The target is HTH hxlR-type domain-containing protein: MSVNCKSSYNCPVEATIDLIGGKYKSVILWHLMGKTLRYSELHKLVPKATDKMLAQQLRELENDGLINRKVYPVVPPKTEYSLTDFGNTLAPILDAMCDWGTVYLDEVNILPTCCKSQK
The starting nanobody, and so the first reference, with residues counted straight along the chain: QVQLVESGGGSVQAGGSLRLSCAASGNDVSELYIGWFRQGPGKEREGVASIDAANGITYYTDSVKGRFTISQDNAKNTIYLQMNSLKPEDTAMYFCAGWRPESDFSPSSDDKAYWGRGTQVTVSS

This is the structural model for those sequences.
Amino acid sequence: MSVNCKSSYNCPVEATIDLIGGKYKSVILWHLMGKTLRYSELHKLVPKATDKMLAQQLRELENDGLINRKVYPVVPPKTEYSLTDFGNTLAPILDAMCDWGTVYLDEVNILPTCCKSQK
Amino acid sequence: QVQLVESGGGSVQAGGSLRLSCAASGNDVSELYIGWFRQGPGKEREGVASIDAANGITYYTDSVKGRFTISQDNAKNTIYLQMNSLKPEDTAMYFCAGWRPESDFSPSSDDKAYWGRGTQVTVSS
């Protein structure tokens, strides 16, 4: 069991937020479910993120053990991202977030551009 | 803002050696991949070698493996390309580039990288 615990939590939800909170982390994880993606492909799926912000959040997700960064030994190196086994355990949470968000968006008459693997 | 300045180009006979330097300055340089690319006459720009400034891992294109060595100054200001056993086909304009390791970039789509102006390497037979 590999979890990067802080020294104290008042509520278990705080631990989840420490790992997948922030502006784009859950959205990144959502798009990586069942997929291996290049950085440019991820950026197209999160177009409102600046390059600096997306790169920072990918680094944090990697450091927390939720995603793999695979580097191919060519020049320039080609980088691909995928979920780790640990990251895949978040699937029920990510599914619940999408399900809840879908109902919410329907109630407020907003059409999403993406949910559950695009298209 | 990152600036990259190449030096060390010149003319050499086949079998000779040259050492290229890339002086890097600006914010967050230590967070970048730094690498060398080259463009020969009538050819597309191609990758030669790169180094991950954070962990020192190096990458080489197949045609230069065993002949070229990329390295960095411990102060992280300068990246070197030691070019040994040079061949006429190594003749090209050599460019230094820097880009973020988390992202991919393509030599043909350079809005994701900082580029130097290049230094000429000519290898005569």
Every structure and every outcome in this talk is computed; nobody has measured whether any of these nanobodies binds.

## Candidate 1: positions 100, 101 and 105

We begin in CDR3, with three mutations made together: Arg100 to Val, Pro101 to Ser and Phe105 to Tyr. In the reference, the nanobody's Arg100 only grazes Ala55 on a target helix. Pro101 makes a hydrogen bond from its backbone to Arg69 on a target strand, and Phe105 lies against Pro76 in the target's proline-rich loop.

The predicted effect is negative, so the reference stays. The model gives no trustworthy placement for the three new side chains, so there are no new contacts to read. One possible reason is that tyrosine brings a polar hydroxyl to a greasy proline surface, but three changes at once leave the blame unassigned.

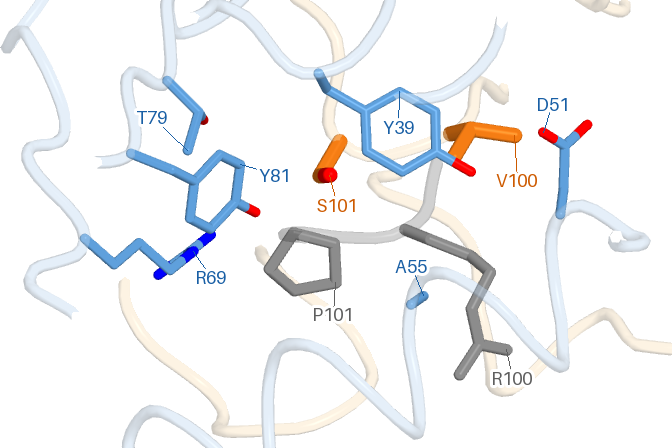
Close-up of Arg100 to Val and Pro101 to Ser, with the old side chains in gray, the new ones in orange and target residues, including Ala55 and Arg69, in blue. Throughout, dashed lines are the polar contacts of just the one model drawn; the text goes by what most predictions agree on, which may be fewer bonds.

## Candidate 2: positions 50, 104 and 107

The next candidate carries Ser50 to Val in CDR2, with Asp104 to Tyr and Pro107 to Val in CDR3. Ser50 sits at the fringe of target residues Val75 and Pro77. Asp104 does much more: it forms a salt bridge with the target's Arg38, and its side chain hydrogen-bonds to the backbone of the target's Ser40. Pro107 rests on the target's Pro76.

Again the predicted effect is negative, and the reference is unchanged. The new contacts cannot be modelled with confidence. Tyrosine is neutral, so it cannot replace aspartate's charge opposite Arg38. That is a likely contributor, though the two valines came along with it.

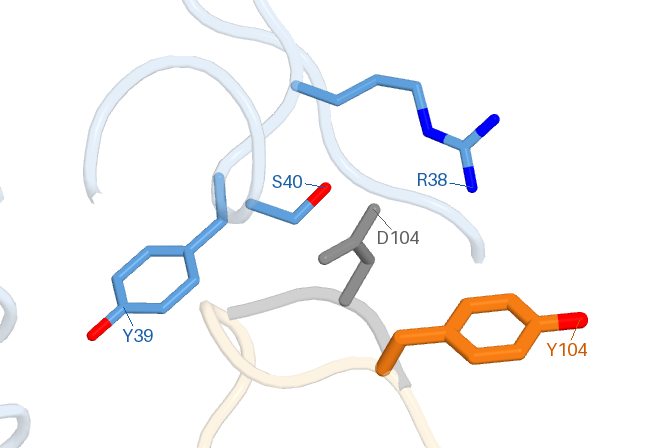
Close-up of Asp104 to Tyr, with target residues Arg38, Tyr39 and Ser40.

## Candidate 3: positions 33 and 104

Here Tyr33 to Arg in CDR1 is paired with Asp104 to Ser. The reference's Tyr33 hydrogen-bonds to the target's Arg69 and lies against its Pro77. Asp104 holds the salt bridge to Arg38 and the hydrogen bond to Ser40's backbone that we have just met.

This pair has a negative predicted effect, and the reference stands. No reliable contacts emerge for either new residue. Charge offers a plausible reading: arginine at 33 puts a positive group near the target's own Arg69, while serine at 104 removes the negative group facing Arg38. The two contributions cannot be separated.

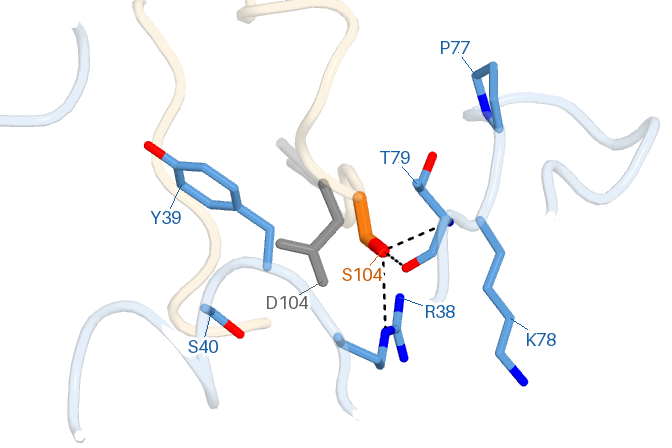
Close-up of Asp104 to Ser, with target residues including Arg38, Tyr39 and Ser40.

## Candidate 4: position 31

Now a single mutation, Glu31 to Asp, in CDR1. In the reference, Glu31 has no lasting contact with the target. The change keeps the negative charge and shortens the side chain.

The predicted effect is neutral: the candidate ranks about level with the reference, which is kept. The new aspartate's position is uncertain in the model. A small, charge-preserving change at a residue that was not touching the target would be expected to matter little, and that fits.

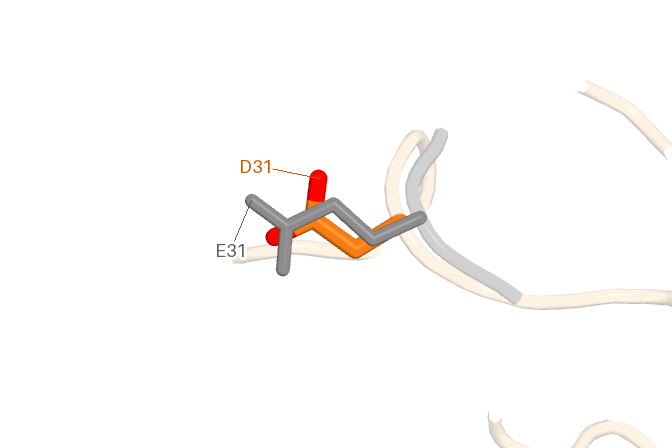
Close-up of Glu31 to Asp, laid onto the earlier design's pose, with no target residue near enough to be drawn.

## Candidate 5: positions 50, 59 and 104

Two CDR2 mutations, Ser50 to Val and Tyr59 to Val, join Asp104 to His in CDR3. Ser50 has its slight contact with Val75 and Pro77. Tyr59 is more engaged, its ring covering the target's Val71, Pro73 and Pro77. Asp104 pairs with Arg38 and Ser40 as before.

For this trio the predicted effect is negative, and the reference does not move. The replacements have no dependable modelled contacts. Valine is smaller than tyrosine and has no aromatic ring, so it probably covers less of the proline-rich surface; the loss of aspartate's charge may weigh in too.

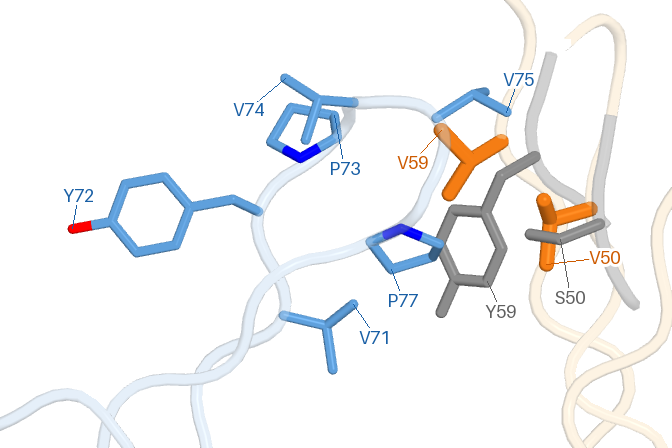
Close-up of Ser50 to Val and Tyr59 to Val, with target residues including Val71, Pro73, Val75 and Pro77.

## Candidate 6: position 105

Phe105 to Tyr returns, this time alone. In the reference, the phenylalanine sits in CDR3 against the target's Pro76.

The predicted effect is negative even without companions, and the reference remains. The tyrosine's own contacts are not confidently resolved. Since the two side chains differ by a single hydroxyl, the likely reason is the polarity it adds beside an apolar proline. This also suggests that the same mutation did some of the harm in the first candidate.

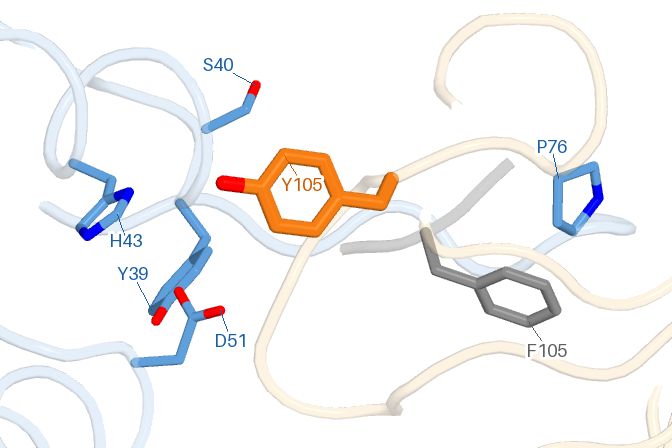
Close-up of Phe105 to Tyr, with target residues including Pro76, Tyr39 and Asp51.

## Candidate 7: positions 31 and 100

Glu31 to Asp is back, combined with Arg100 to Leu. Glu31 has no stable partner on the target, and Arg100 makes only marginal contact with the target's Ala55.

Overall, the predicted effect is neutral, and the reference is retained. The model does not settle where either new side chain goes. Both original residues contributed little direct contact, which may be why replacing them costs little.

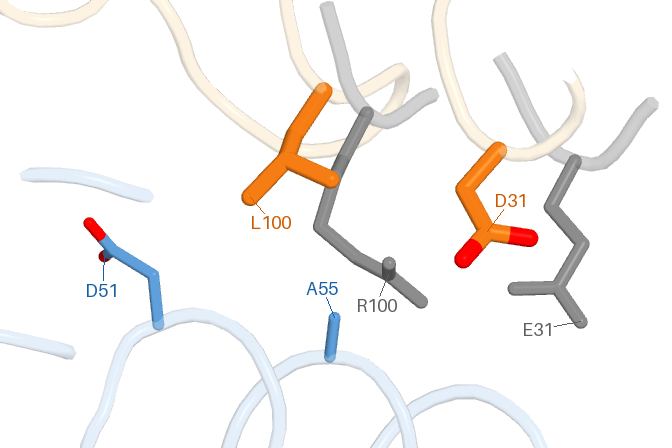
Close-up of Glu31 to Asp and Arg100 to Leu, with target residues Asp51 and Ala55.

## Candidate 8: positions 33, 102 and 104

This candidate combines Tyr33 to Arg, Glu102 to Tyr and Asp104 to Thr. Tyr33 contacts the target's Arg69 and Pro77. Glu102, in CDR3, lies against Ala55, forms a salt bridge with the target's Arg59 and makes a backbone hydrogen bond to its Tyr81. Asp104 pairs with Arg38 and Ser40.

The predicted effect is negative; the reference holds. None of the three replacements has a well-defined modelled contact. The probable reason is electrostatic: two acids that faced target arginines have become neutral, and a new positive charge sits near a third arginine.

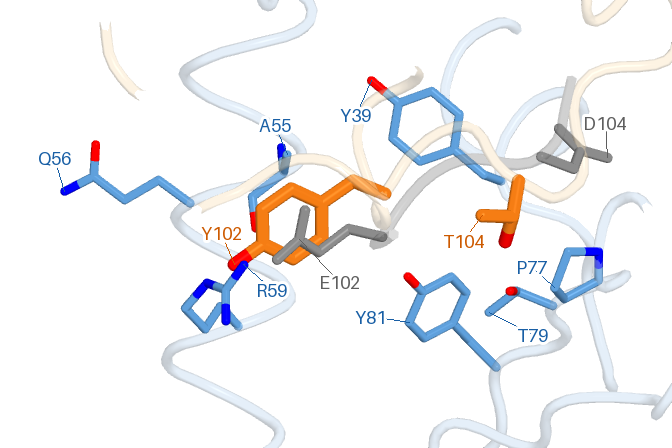
Close-up of Glu102 to Tyr and Asp104 to Thr, laid onto the earlier design's pose, with target residues including Ala55, Arg59 and Tyr81.

## Candidate 9: positions 100 and 112

Arg100 to Leu appears again, now with Lys112 to Asn, both in CDR3. Arg100 skims Ala55, while Lys112 forms a salt bridge with Asp51 on a target helix.

The predicted effect is strongly positive, and this candidate becomes the reference. Leu100 now rests on the target's Asp51 and Ala55. Asn112 lies against Tyr39 and hydrogen-bonds to His43, and the backbone of the nanobody's Ser103 gains a hydrogen bond to Thr79. In exchange, Tyr33 lets go of Arg69 and Pro77. Apolar leucine is a reasonable match for Ala55, but it was neutral alongside Asp31, so the asparagine, or the pairing itself, probably matters. Lys112 to Asn is never tested alone.

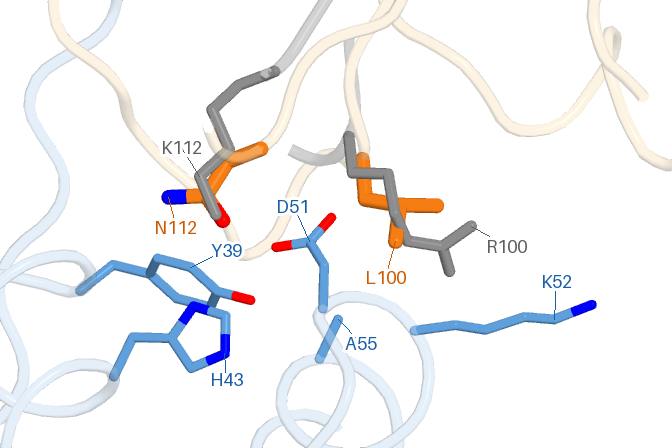
Close-up of Arg100 to Leu and Lys112 to Asn, with target residues including Tyr39, His43, Asp51 and Ala55.

## Candidate 10: positions 59 and 104

Working from the new reference, we pair Tyr59 to His with Asp104 to Asn. Tyr59 now contacts only the target's Pro73. Asp104 keeps its salt bridge to Arg38, touches Tyr39, and hydrogen-bonds to the backbones of Ser40 and Thr79.

The predicted effect is strongly negative, and the reference stays. No new contacts can be read with confidence. Asparagine is almost the same size as aspartate but has no charge, so losing the ionic partner for Arg38 is a likely cause, with histidine's share unknown.

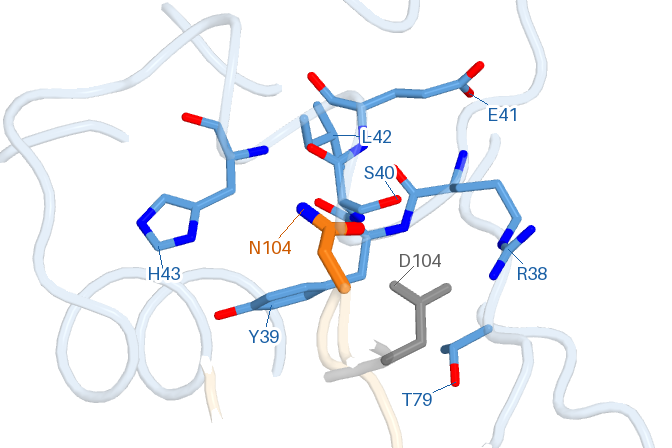
Close-up of Asp104 to Asn, laid onto the earlier design's pose, with target residues including Arg38, Tyr39, Ser40 and Thr79.

## Candidate 11: positions 102 and 104

Glu102 to His and Asp104 to Glu come together. In the reference, Glu102 lies along Ala55 and Arg59, with a salt bridge to Arg59 and a backbone hydrogen bond to Tyr81. Asp104 has the same four target partners as in the previous candidate.

Once more the predicted effect is strongly negative, leaving the reference in place. The model offers no firm contacts for the replacements. Glutamate keeps the charge at 104 but is longer, so the fit there may be tight; equally, histidine gives up the acid that faced Arg59. The pair does not tell us which matters more.

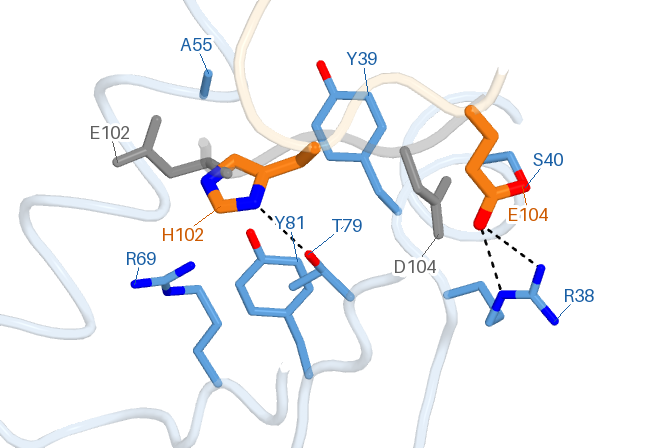
Close-up of Glu102 to His and Asp104 to Glu, with target residues including Arg38, Ala55, Arg59's neighbor Tyr81 and Thr79.

## Candidate 12: positions 104 and 107

Asp104 to Met is joined by Pro107 to Val. Asp104 still bridges to Arg38 and bonds to the backbones of Ser40 and Thr79, while Pro107 rests against Pro76.

The predicted effect is strongly negative, and the reference is kept. Neither new side chain settles into a clear modelled contact. Methionine is uncharged and cannot pair with Arg38, which probably explains part of the drop; valine's part is not isolated.

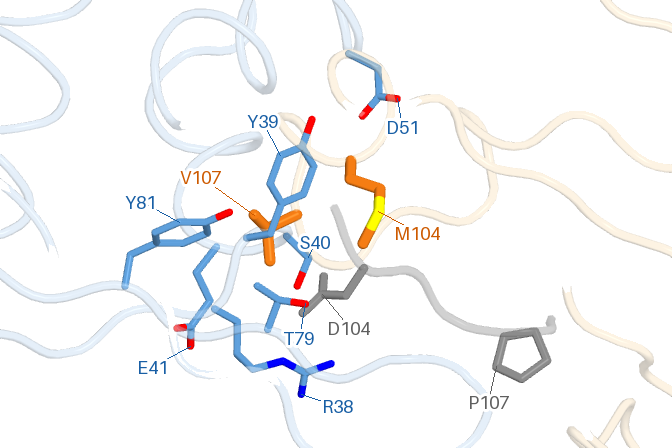
Close-up of Asp104 to Met and Pro107 to Val, laid onto the earlier design's pose, with target residues including Arg38, Tyr39, Ser40 and Thr79.

## Candidate 13: position 106

Ser106 to Asp is a single mutation in CDR3. The serine has no lasting contact with the target.

The predicted effect is negative, and the reference survives. Asp106 does not reach the target either. The one recorded difference is nearby, where Ser103 loses its backbone hydrogen bond to Thr79. Whether that is enough to explain the result, the contacts do not say.

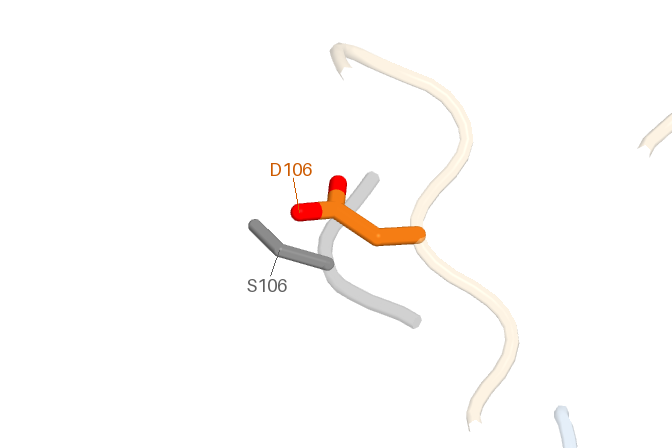
Close-up of Ser106 to Asp, with no target residue near enough to be drawn.

## Candidate 14: positions 31, 103 and 106

Glu31 to Asp and Ser106 to Asp are combined with Ser103 to Ile. Neither Glu31 nor Ser106 holds a target contact in the reference. Ser103 lies against Tyr39 and makes the backbone hydrogen bond to Thr79.

The predicted effect is positive, and all three mutations enter the reference. Asp31 now forms a salt bridge with Arg59. Ile103 stays on Tyr39 but loses the bond to Thr79, and Asp106 remains without a partner. Elsewhere, Tyr33 regains Arg69 and Pro77, and Asn112 bonds to Asp51, while Asp28 loses a salt bridge to Lys52 and Trp99 leaves Pro77. The new opposite-charge pair at 31 may help, but the credit belongs to the trio.

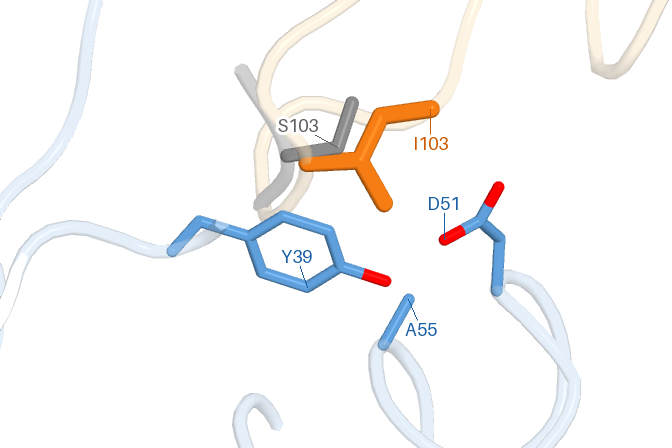
Close-up of Ser103 to Ile, with target residues Tyr39, Asp51 and Ala55.

## Candidate 15: position 29

Val29 to Ile is a single mutation in CDR1, at a residue with no stable target contact. It enlarges an apolar side chain slightly.

The predicted effect is positive, and the isoleucine is carried into the reference. It does not touch the target either, so the contacts leave the gain unexplained.

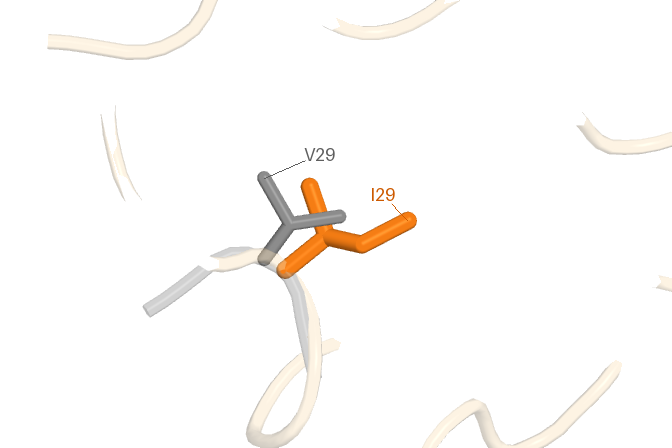
Close-up of Val29 to Ile, with no target residue near enough to be drawn.

## What this target wants from a binder

The last reference is the best design overall, predicted to be far better than the start. It carries Val29 to Ile, Glu31 to Asp, Arg100 to Leu, Ser103 to Ile, Ser106 to Asp and Lys112 to Asn: QVQLVESGGGSVQAGGSLRLSCAASGNDISDLYIGWFRQGPGKEREGVASIDAANGITYYTDSVKGRFTISQDNAKNTIYLQMNSLKPEDTAMYFCAGWLPEIDFDPSSDDNAYWGRGTQVTVSS

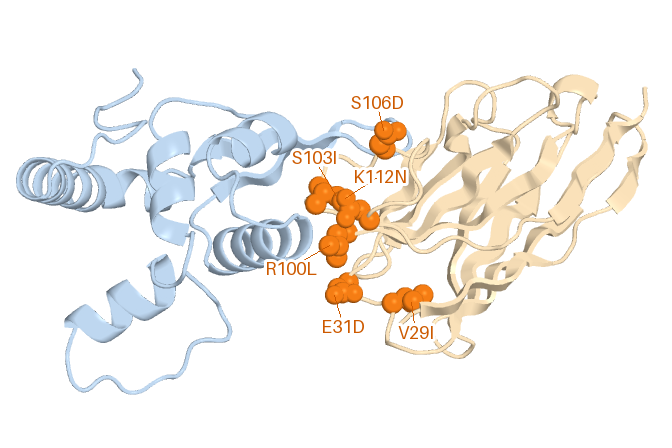
The whole final complex, target in pale blue and nanobody in pale orange, with the side chains that differ from the start as orange spheres.

The predictions favor acids facing the target's arginines. Asp104 pairs with Arg38, and all seven replacements tried there, including glutamate, sit in candidates that rank lower. None was tested alone, but the pattern favors keeping aspartate. Glu102 pairs with Arg59 and also deserves keeping, with the caution that it was only ever changed alongside Asp104. Aspartate at 31 can join it at Arg59, although that mutation was neutral in the earlier background.

The proline-rich loop favors aromatic and apolar cover: Tyr33, Phe37, Tyr59, Trp99, Phe105 and Pro107 all lie against it in the final model. The clearest warning is at 105, where tyrosine alone is predicted to hurt. Arginine at 33 and valine or histidine at 59 also look unwise, though each was tested only in company.

Along the helix bearing Asp51 and Ala55, leucine at 100 and asparagine at 112 are favored as a pair, and isoleucine at 103 suits Tyr39 within its trio. Aspartate at 106 is best treated as dependent on its surroundings: negative alone, yet part of a combination that improves. Isoleucine at 29 is a reminder that a residue can matter to the prediction without touching the target at all.